# Sequence swaps in a minibinder against UPF0102 protein AUJ55_10695

The target is UPF0102 protein AUJ55_10695 from Pseudomonadota.

Target sequence: MGLLSHLRGRRGEDQVAQHCQTLGWTILGRNLRGRRGEIDLLALDGEIVVSVEVRLRGTLDQALESLTPTKVRRWIQTTEEMQARFSELWDRSIRLDLLILDRHGRLEHLRNVVQNDPSHPF

Starting binder sequence: SEAAEREVERLQRSDPRLSERWLREGLAAVAAGDGDDGLTLADVDIAVEMLANVYSARMRRVIEEDERRAQ

A model of the two together, with the target as the first chain:
Amino acid sequence: MGLLSHLRGRRGEDQVAQHCQTLGWTILGRNLRGRRGEIDLLALDGEIVVSVEVRLRGTLDQALESLTPTKVRRWIQTTEEMQARFSELWDRSIRLDLLILDRHGRLEHLRNVVQNDPSHPF
Amino acid sequence: SEAAEREVERLQRSDPRLSERWLREGLAAVAAGDGDDGLTLADVDIAVEMLANVYSARMRRVIEEDERRAQ
Repeated sequence: MGLLSHLRGRRGEDQVAQHCQTLGWTILGRNLRGRRGEIDLLALDGEIVVSVEVRLRGTLDQALESLTPTKVRRWIQTTEEMQARFSELWDRSIRLDLLILDRHGRLEHLRNVVQNDPSHPF
Repeated sequence: SEAAEREVERLQRSDPRLSERWLREGLAAVAAGDGDDGLTLADVDIAVEMLANVYSARMRRVIEEDERRAQ
């Protein structure tokens, strides 16, 4: 990865942060590291803890293909680790949101894409 | 395993948009076993549901947008 790729990634994360602030969310942190993963952005939407995963890809299909089952598990685990770290968040609901940025800077916000209760019947 | 292969076939039959390679990656991770940190079949089911919901929601928005613009 060269410098230009790094700068593009940082610009994408800044765009996501601005999007979340426009929605009135309180940003709790960015690029938060857990034991086995990282949270791109963690925020409060009112009383709800929102864990945001950012994907920079040319298409929706490419973005979703790169989000493997292992990565989804790590996203959930790391989100739970972050909530456990901050006692003020322990009793709040968790929501996992996906933000896809394409090469043209268009942002697609997909809310609540992961249910974090695997025992819930379908 | 044989159970894993049946799961891949079942999931793809119910939603052909699911990539076989993506499903096999997840099931191979389950088969590898990693104790308490290992991937489970329930974890794969969660990821599959995520993808199915995202694909369906995205497709509906695209169709609705195209219909609106065509008017």

All structures and binding changes here are computed predictions, not laboratory measurements.

Step 1. With the starting binder as the reference, E49N and M50Y go into helix 2 together. Glu49 only brushes target Gln115, while Met50 rests against target Leu67, Val72, Val113 and Val114. The takeaway for this pair: predicted binding deteriorates. Asn49 grazes target Val113 and Phe122, and Tyr50 keeps the methionine's partners. A rigid ring may suit that hydrophobic patch less well than a flexible chain, but this step cannot separate the two swaps.

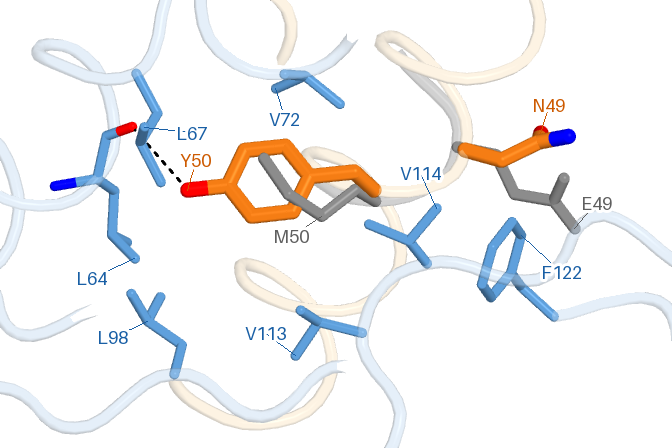
E49N and M50Y with target Leu67, Val72, Val113, Val114 and Phe122, showing old side chains in gray, new ones in orange and target residues in blue. Only one of the repeated predictions is pictured each time, with dashes for its possible hydrogen bonds; a bond that most other predictions lack is treated as absent in the text.

Step 2. E25Q changes a helix 1 glutamate that lies against target Thr68 and hydrogen-bonds to target Thr70. Predicted affinity class for E25Q: unaltered. Gln25 keeps the packing but drops the hydrogen bond, so neither that bond nor the charge seems essential.

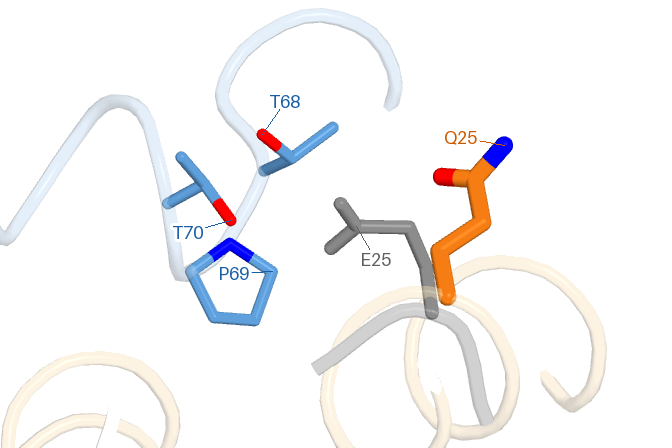
E25Q with target Thr68, Pro69 and Thr70.

Step 3. G38P replaces a glycine in the binder's loop whose backbone hydrogen-bonds to target Arg73. The variant's predicted engagement with the target intensifies, and it becomes the reference. Pro38 keeps the backbone bond. Beside it, binder Asp36 gains a salt bridge to target Arg36, and binder Asp37 gains a salt bridge to target Arg73 and a hydrogen bond to target Gln77. Proline restricts the backbone, which probably holds these aspartates toward their partners.

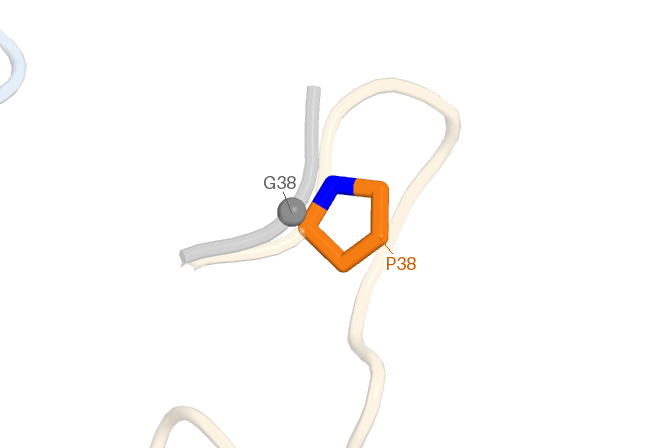
G38P, with no target residue close enough to draw.

Step 4. A31E puts a charge on helix 1, where the alanine has no lasting target contact. If we introduce it, we expect steady binding. Glu31 finds no partner either, and binder Leu39 slips off target Thr70 at no apparent cost.

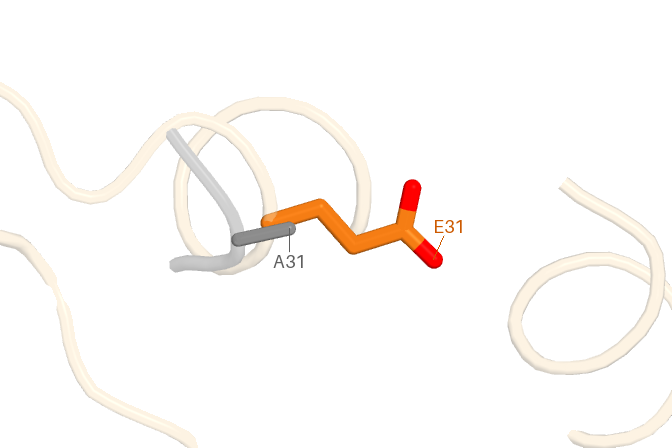
A31E, with no target residue in range.

Step 5. A29L enlarges a helix 1 alanine that just reaches target Thr70. The variant is predicted to be affinity-lowering. Leu29 still only grazes that threonine. Binder Tyr55 gains a hydrogen bond to target Asp61, binder Arg21 loses its salt bridge to target Glu65, and binder Leu39 leaves target Thr70. The leucine's own contacts do not explain the decline.

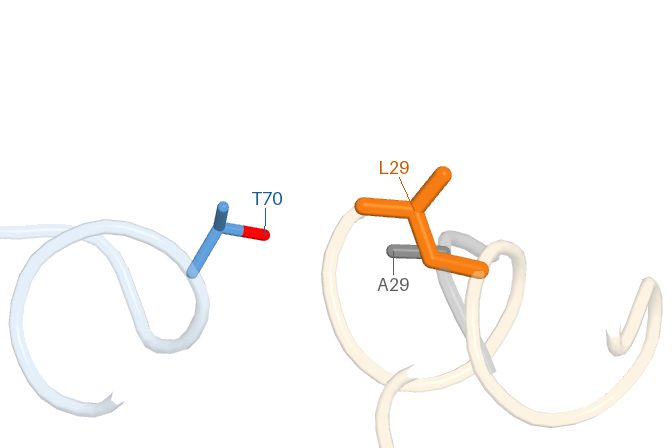
A29L with target Thr70.

Step 6. G26Y replaces a helix 1 glycine in faint contact with target Pro69. The binder bearing it is predicted to underperform the reference by a wide margin. Tyr26 now presses against that proline, binder Trp22 comes off target Thr68, and binder Tyr55 gains a hydrogen bond to target Asp61. The ring probably crowds a spot where glycine lets the helix approach closely.

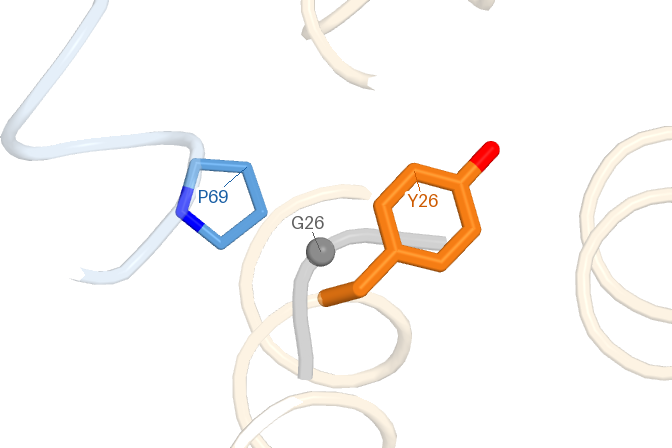
G26Y with target Pro69.

Step 7. D15L exchanges a helix 1 aspartate, which has no stable target contact, for a hydrophobic residue. The takeaway: predicted binding improves, and D15L joins G38P in the reference. Leu15 makes no stable contact either, but the surrounding interface shifts. Binder Arg10 forms a salt bridge with target Asp61, and binder Leu18 and Trp22 settle against target Leu64 and Leu67, respectively. Some packing against target Glu65, Arg36 and Thr70 is lost. Leucine favors a helix more than aspartate does, so it may act indirectly by steadying or reseating helix 1.

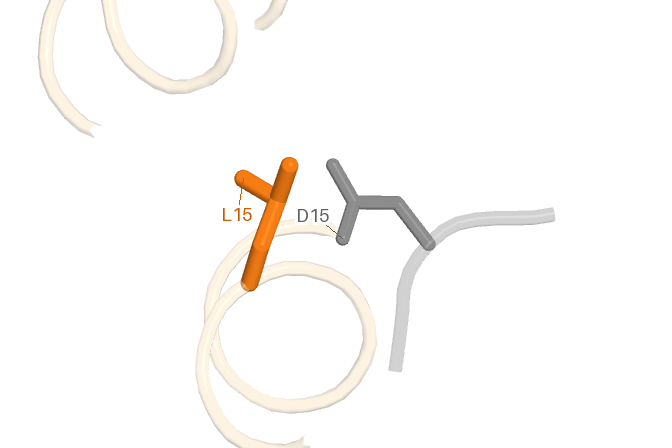
D15L, with the old binder laid onto the new pose and no target residue close enough to draw.

Step 8. R60Y changes a helix 2 arginine with no regular partner on the target. Predicted affinity class: unaltered. Tyr60 also lacks one, which likely explains the tolerance.

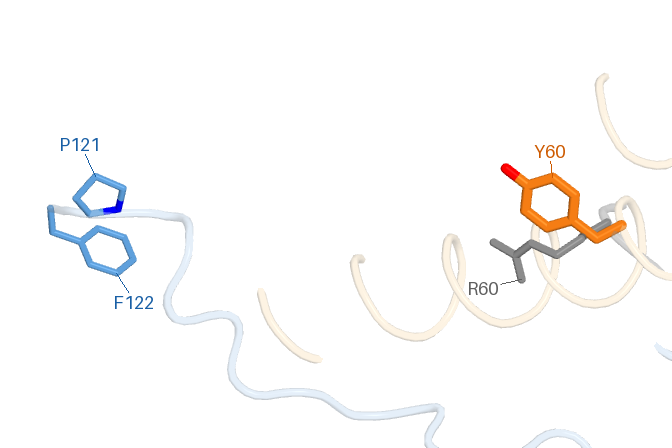
R60Y with target Pro121 and Phe122.

Step 9. D45R reverses the charge of a helix 2 aspartate that makes no lasting target contact. Modelled engagement with the target remains steady. Arg45 merely skims target Pro118, apparently too lightly to matter.

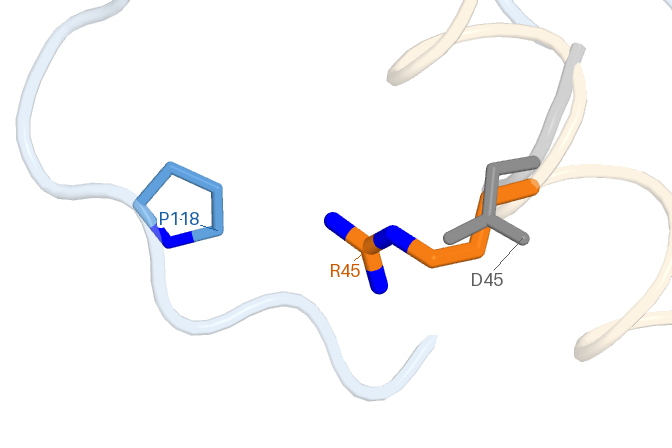
D45R with target Pro118.

Step 10. L51F and Y55W enlarge two helix 2 residues. Leu51 sits against target Leu64, while Tyr55 covers target Leu60 and Leu64 and hydrogen-bonds to target Asp61. If we introduce both, we expect much looser binding. The new rings keep those partners, but Trp55 lies against the aspartate without the hydrogen bond. Binder Leu18 loses target Leu64, and binder Trp22 trades target Val72 for Glu65. The added bulk may displace helix 1 from the shared hydrophobic surface, though neither swap can be blamed alone.

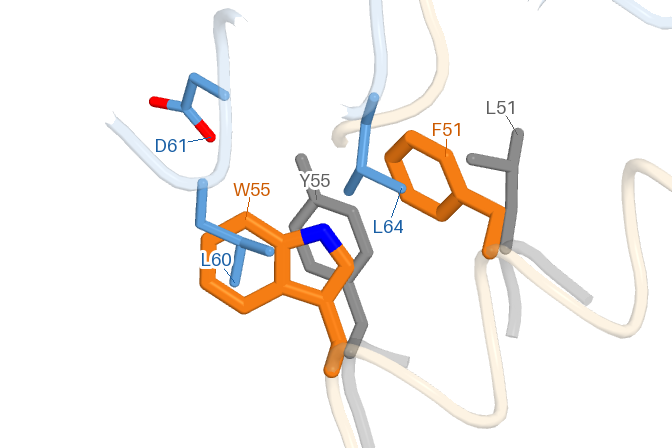
L51F and Y55W with target Leu60, Asp61 and Leu64.

Step 11. A29L returns, now on the reference carrying D15L, where Ala29 still just reaches target Thr70. The variant is predicted to be affinity-preserving. Leu29 adds no contact, binder Leu39 leaves target Pro69, and binder Arg21 again loses target Glu65. That salt bridge is therefore a weak explanation for step 5, and the swap's effect seems to depend on the surrounding sequence.

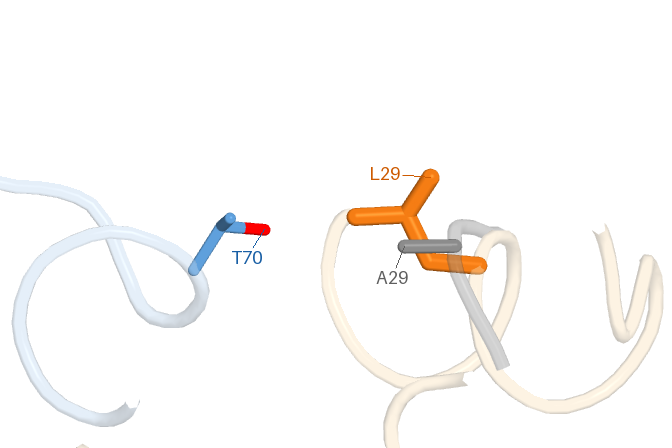
A29L beside target Thr70.

Step 12. A47Y replaces a helix 2 alanine nestled against target Pro69 and Val72. The binder bearing it is predicted to fall far short of the reference. Tyr47 meets the same residues, but binder Asn53 loses its hydrogen bond to the backbone of target Val113. A ring in a space suited to a methyl group probably pushes helix 2 out of position.

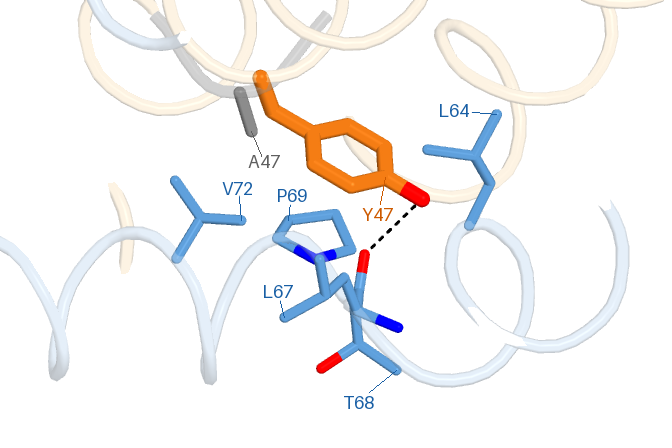
A47Y with target Leu64, Leu67, Thr68, Pro69 and Val72.

Step 13. E49N is now made alone, on the helix 2 glutamate that brushes target Gln115. The takeaway: predicted binding holds steady. Asn49 has no lasting target contact. This points to M50Y as the likely cause of the decline in step 1, although the reference has changed since.

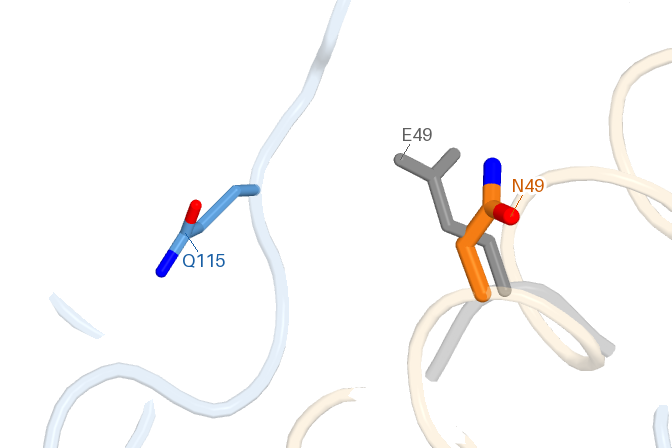
E49N with target Gln115.

Step 14. E20R reverses a helix 1 charge that has no stable target partner. Predicted affinity class: unaltered. Arg20 gains none, so the charge here probably matters little to the interface.

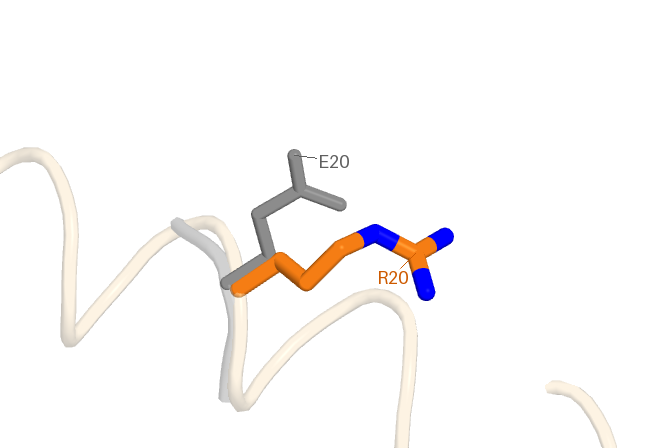
E20R, with no target residue near enough to show.

Step 15. L11M changes a helix 1 leucine in glancing contact with target Leu60. Computed engagement with the target remains steady. Met11 makes the same light contact, as might be expected of a similarly sized hydrophobic chain. Binder Arg21 loses its salt bridge to target Glu65 without evident penalty.

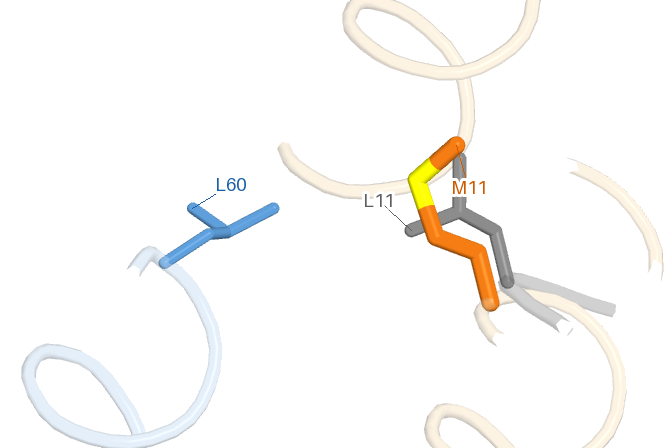
L11M with target Leu60.

Step 16. D37E lengthens a loop aspartate that forms salt bridges with target Arg36 and Arg73, bonds to the latter through its backbone, and hydrogen-bonds to target Gln77. If we introduce it, we expect steady binding. Glu37 keeps both hydrogen bonds and pairs with target Arg35 and Arg36, while binder Arg21 again lets go of target Glu65. The target's cluster of arginines appears to offer interchangeable partners.

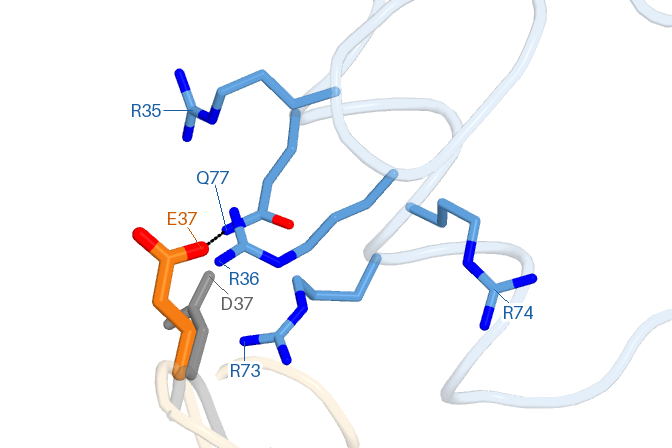
D37E with target Arg35, Arg36, Arg73, Arg74 and Gln77.

Step 17. D37Q removes the charge from the same aspartate, the partner of target Arg36, Arg73 and Gln77. The variant is predicted to be affinity-preserving. Gln37 forms no salt bridges, but it lies against target Arg36 and retains both hydrogen bonds. Those bonds may matter more here than charge does.

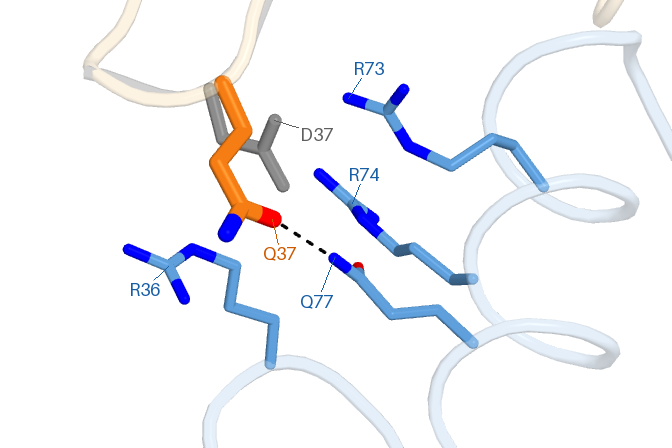
D37Q with target Arg36, Arg73, Arg74 and Gln77.

Step 18. M50I replaces the helix 2 methionine, which in this reference contacts target Val72, Trp75, Val113 and Val114. The binder bearing it is predicted to underperform the reference. Ile50 keeps only target Val113 and Val114. Binder Val54 picks up target Leu110, while binder Arg58 loses its packing against target Glu108. The shorter, branched chain probably cannot span the patch. Together with step 1, this suggests that the position needs both reach and flexibility.

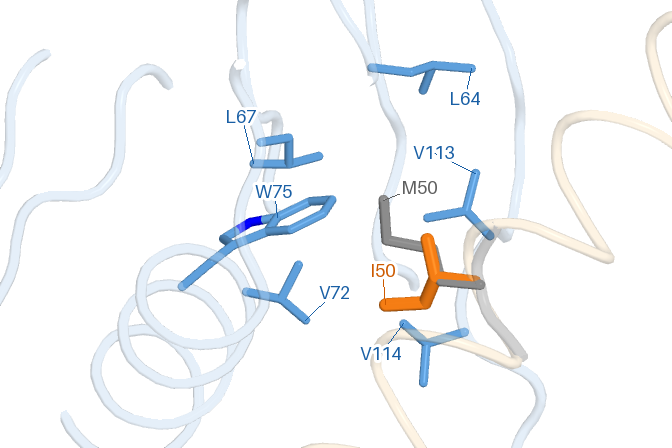
M50I with target Val72, Trp75, Val113 and Val114.

Step 19. P16R in helix 1 and D45R in helix 2 replace two residues that lack stable target contacts. The takeaway: predicted binding improves, and both swaps enter the reference. Arg45 forms a salt bridge with target Asp117, while Arg16 finds no partner. Salt bridges from binder Arg21 and Asp37 to target Glu65 and Arg36, respectively, disappear. D45R alone is neutral in step 9, so P16R seems to contribute, by itself or through the pairing. Removing a proline may relax helix 1, but P16R is untested alone.

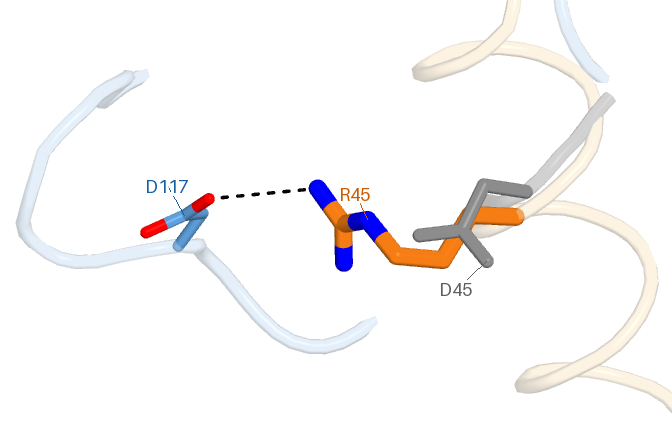
D45R with target Asp117.

The best design overall comes from step 19 and carries D15L, P16R, G38P and D45R. It is predicted to bind far better than the starting binder, and its interface is modelled with confidence.

Final binder sequence: SEAAEREVERLQRSLRRLSERWLREGLAAVAAGDGDDPLTLADVRIAVEMLANVYSARMRRVIEEDERRAQ

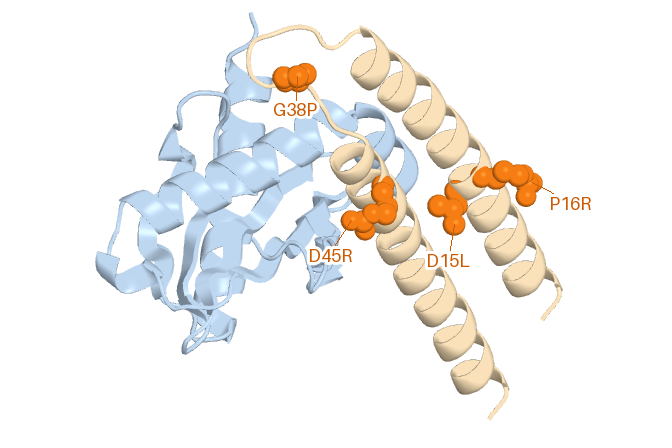
The final complex, with the target in pale blue, the binder in pale orange and side chains that differ from the start as orange spheres.

The predictions favor a close hydrophobic fit over target Leu60, Leu64, Leu67, Pro69, Val72, Val113 and Val114. Binder Leu18, Trp22, Leu39, Ala47, Met50, Leu51, Val54 and Tyr55 supply it. Binder positions 26 and 47 do best small, position 50 long and flexible, and positions 51 and 55 as leucine and tyrosine. Extra aromatic bulk is the main thing to avoid, since every variant adding it at these positions is predicted to bind worse.

Around that core, the favored design complements the target's charges. Binder Asp36, Asp37 and Asp43 face target Arg36 and Arg73, while binder Arg10 meets target Asp61, binder Arg45 meets target Asp117, and binder Arg58 and Arg61 meet target Glu108. Binder position 37 also accepts glutamate or glutamine, both of which preserve its hydrogen bonds. The predictions further favor binder residues that appear to shape the backbone: proline at loop position 38, leucine at 15, and arginine in place of proline at 16 when paired with Arg45.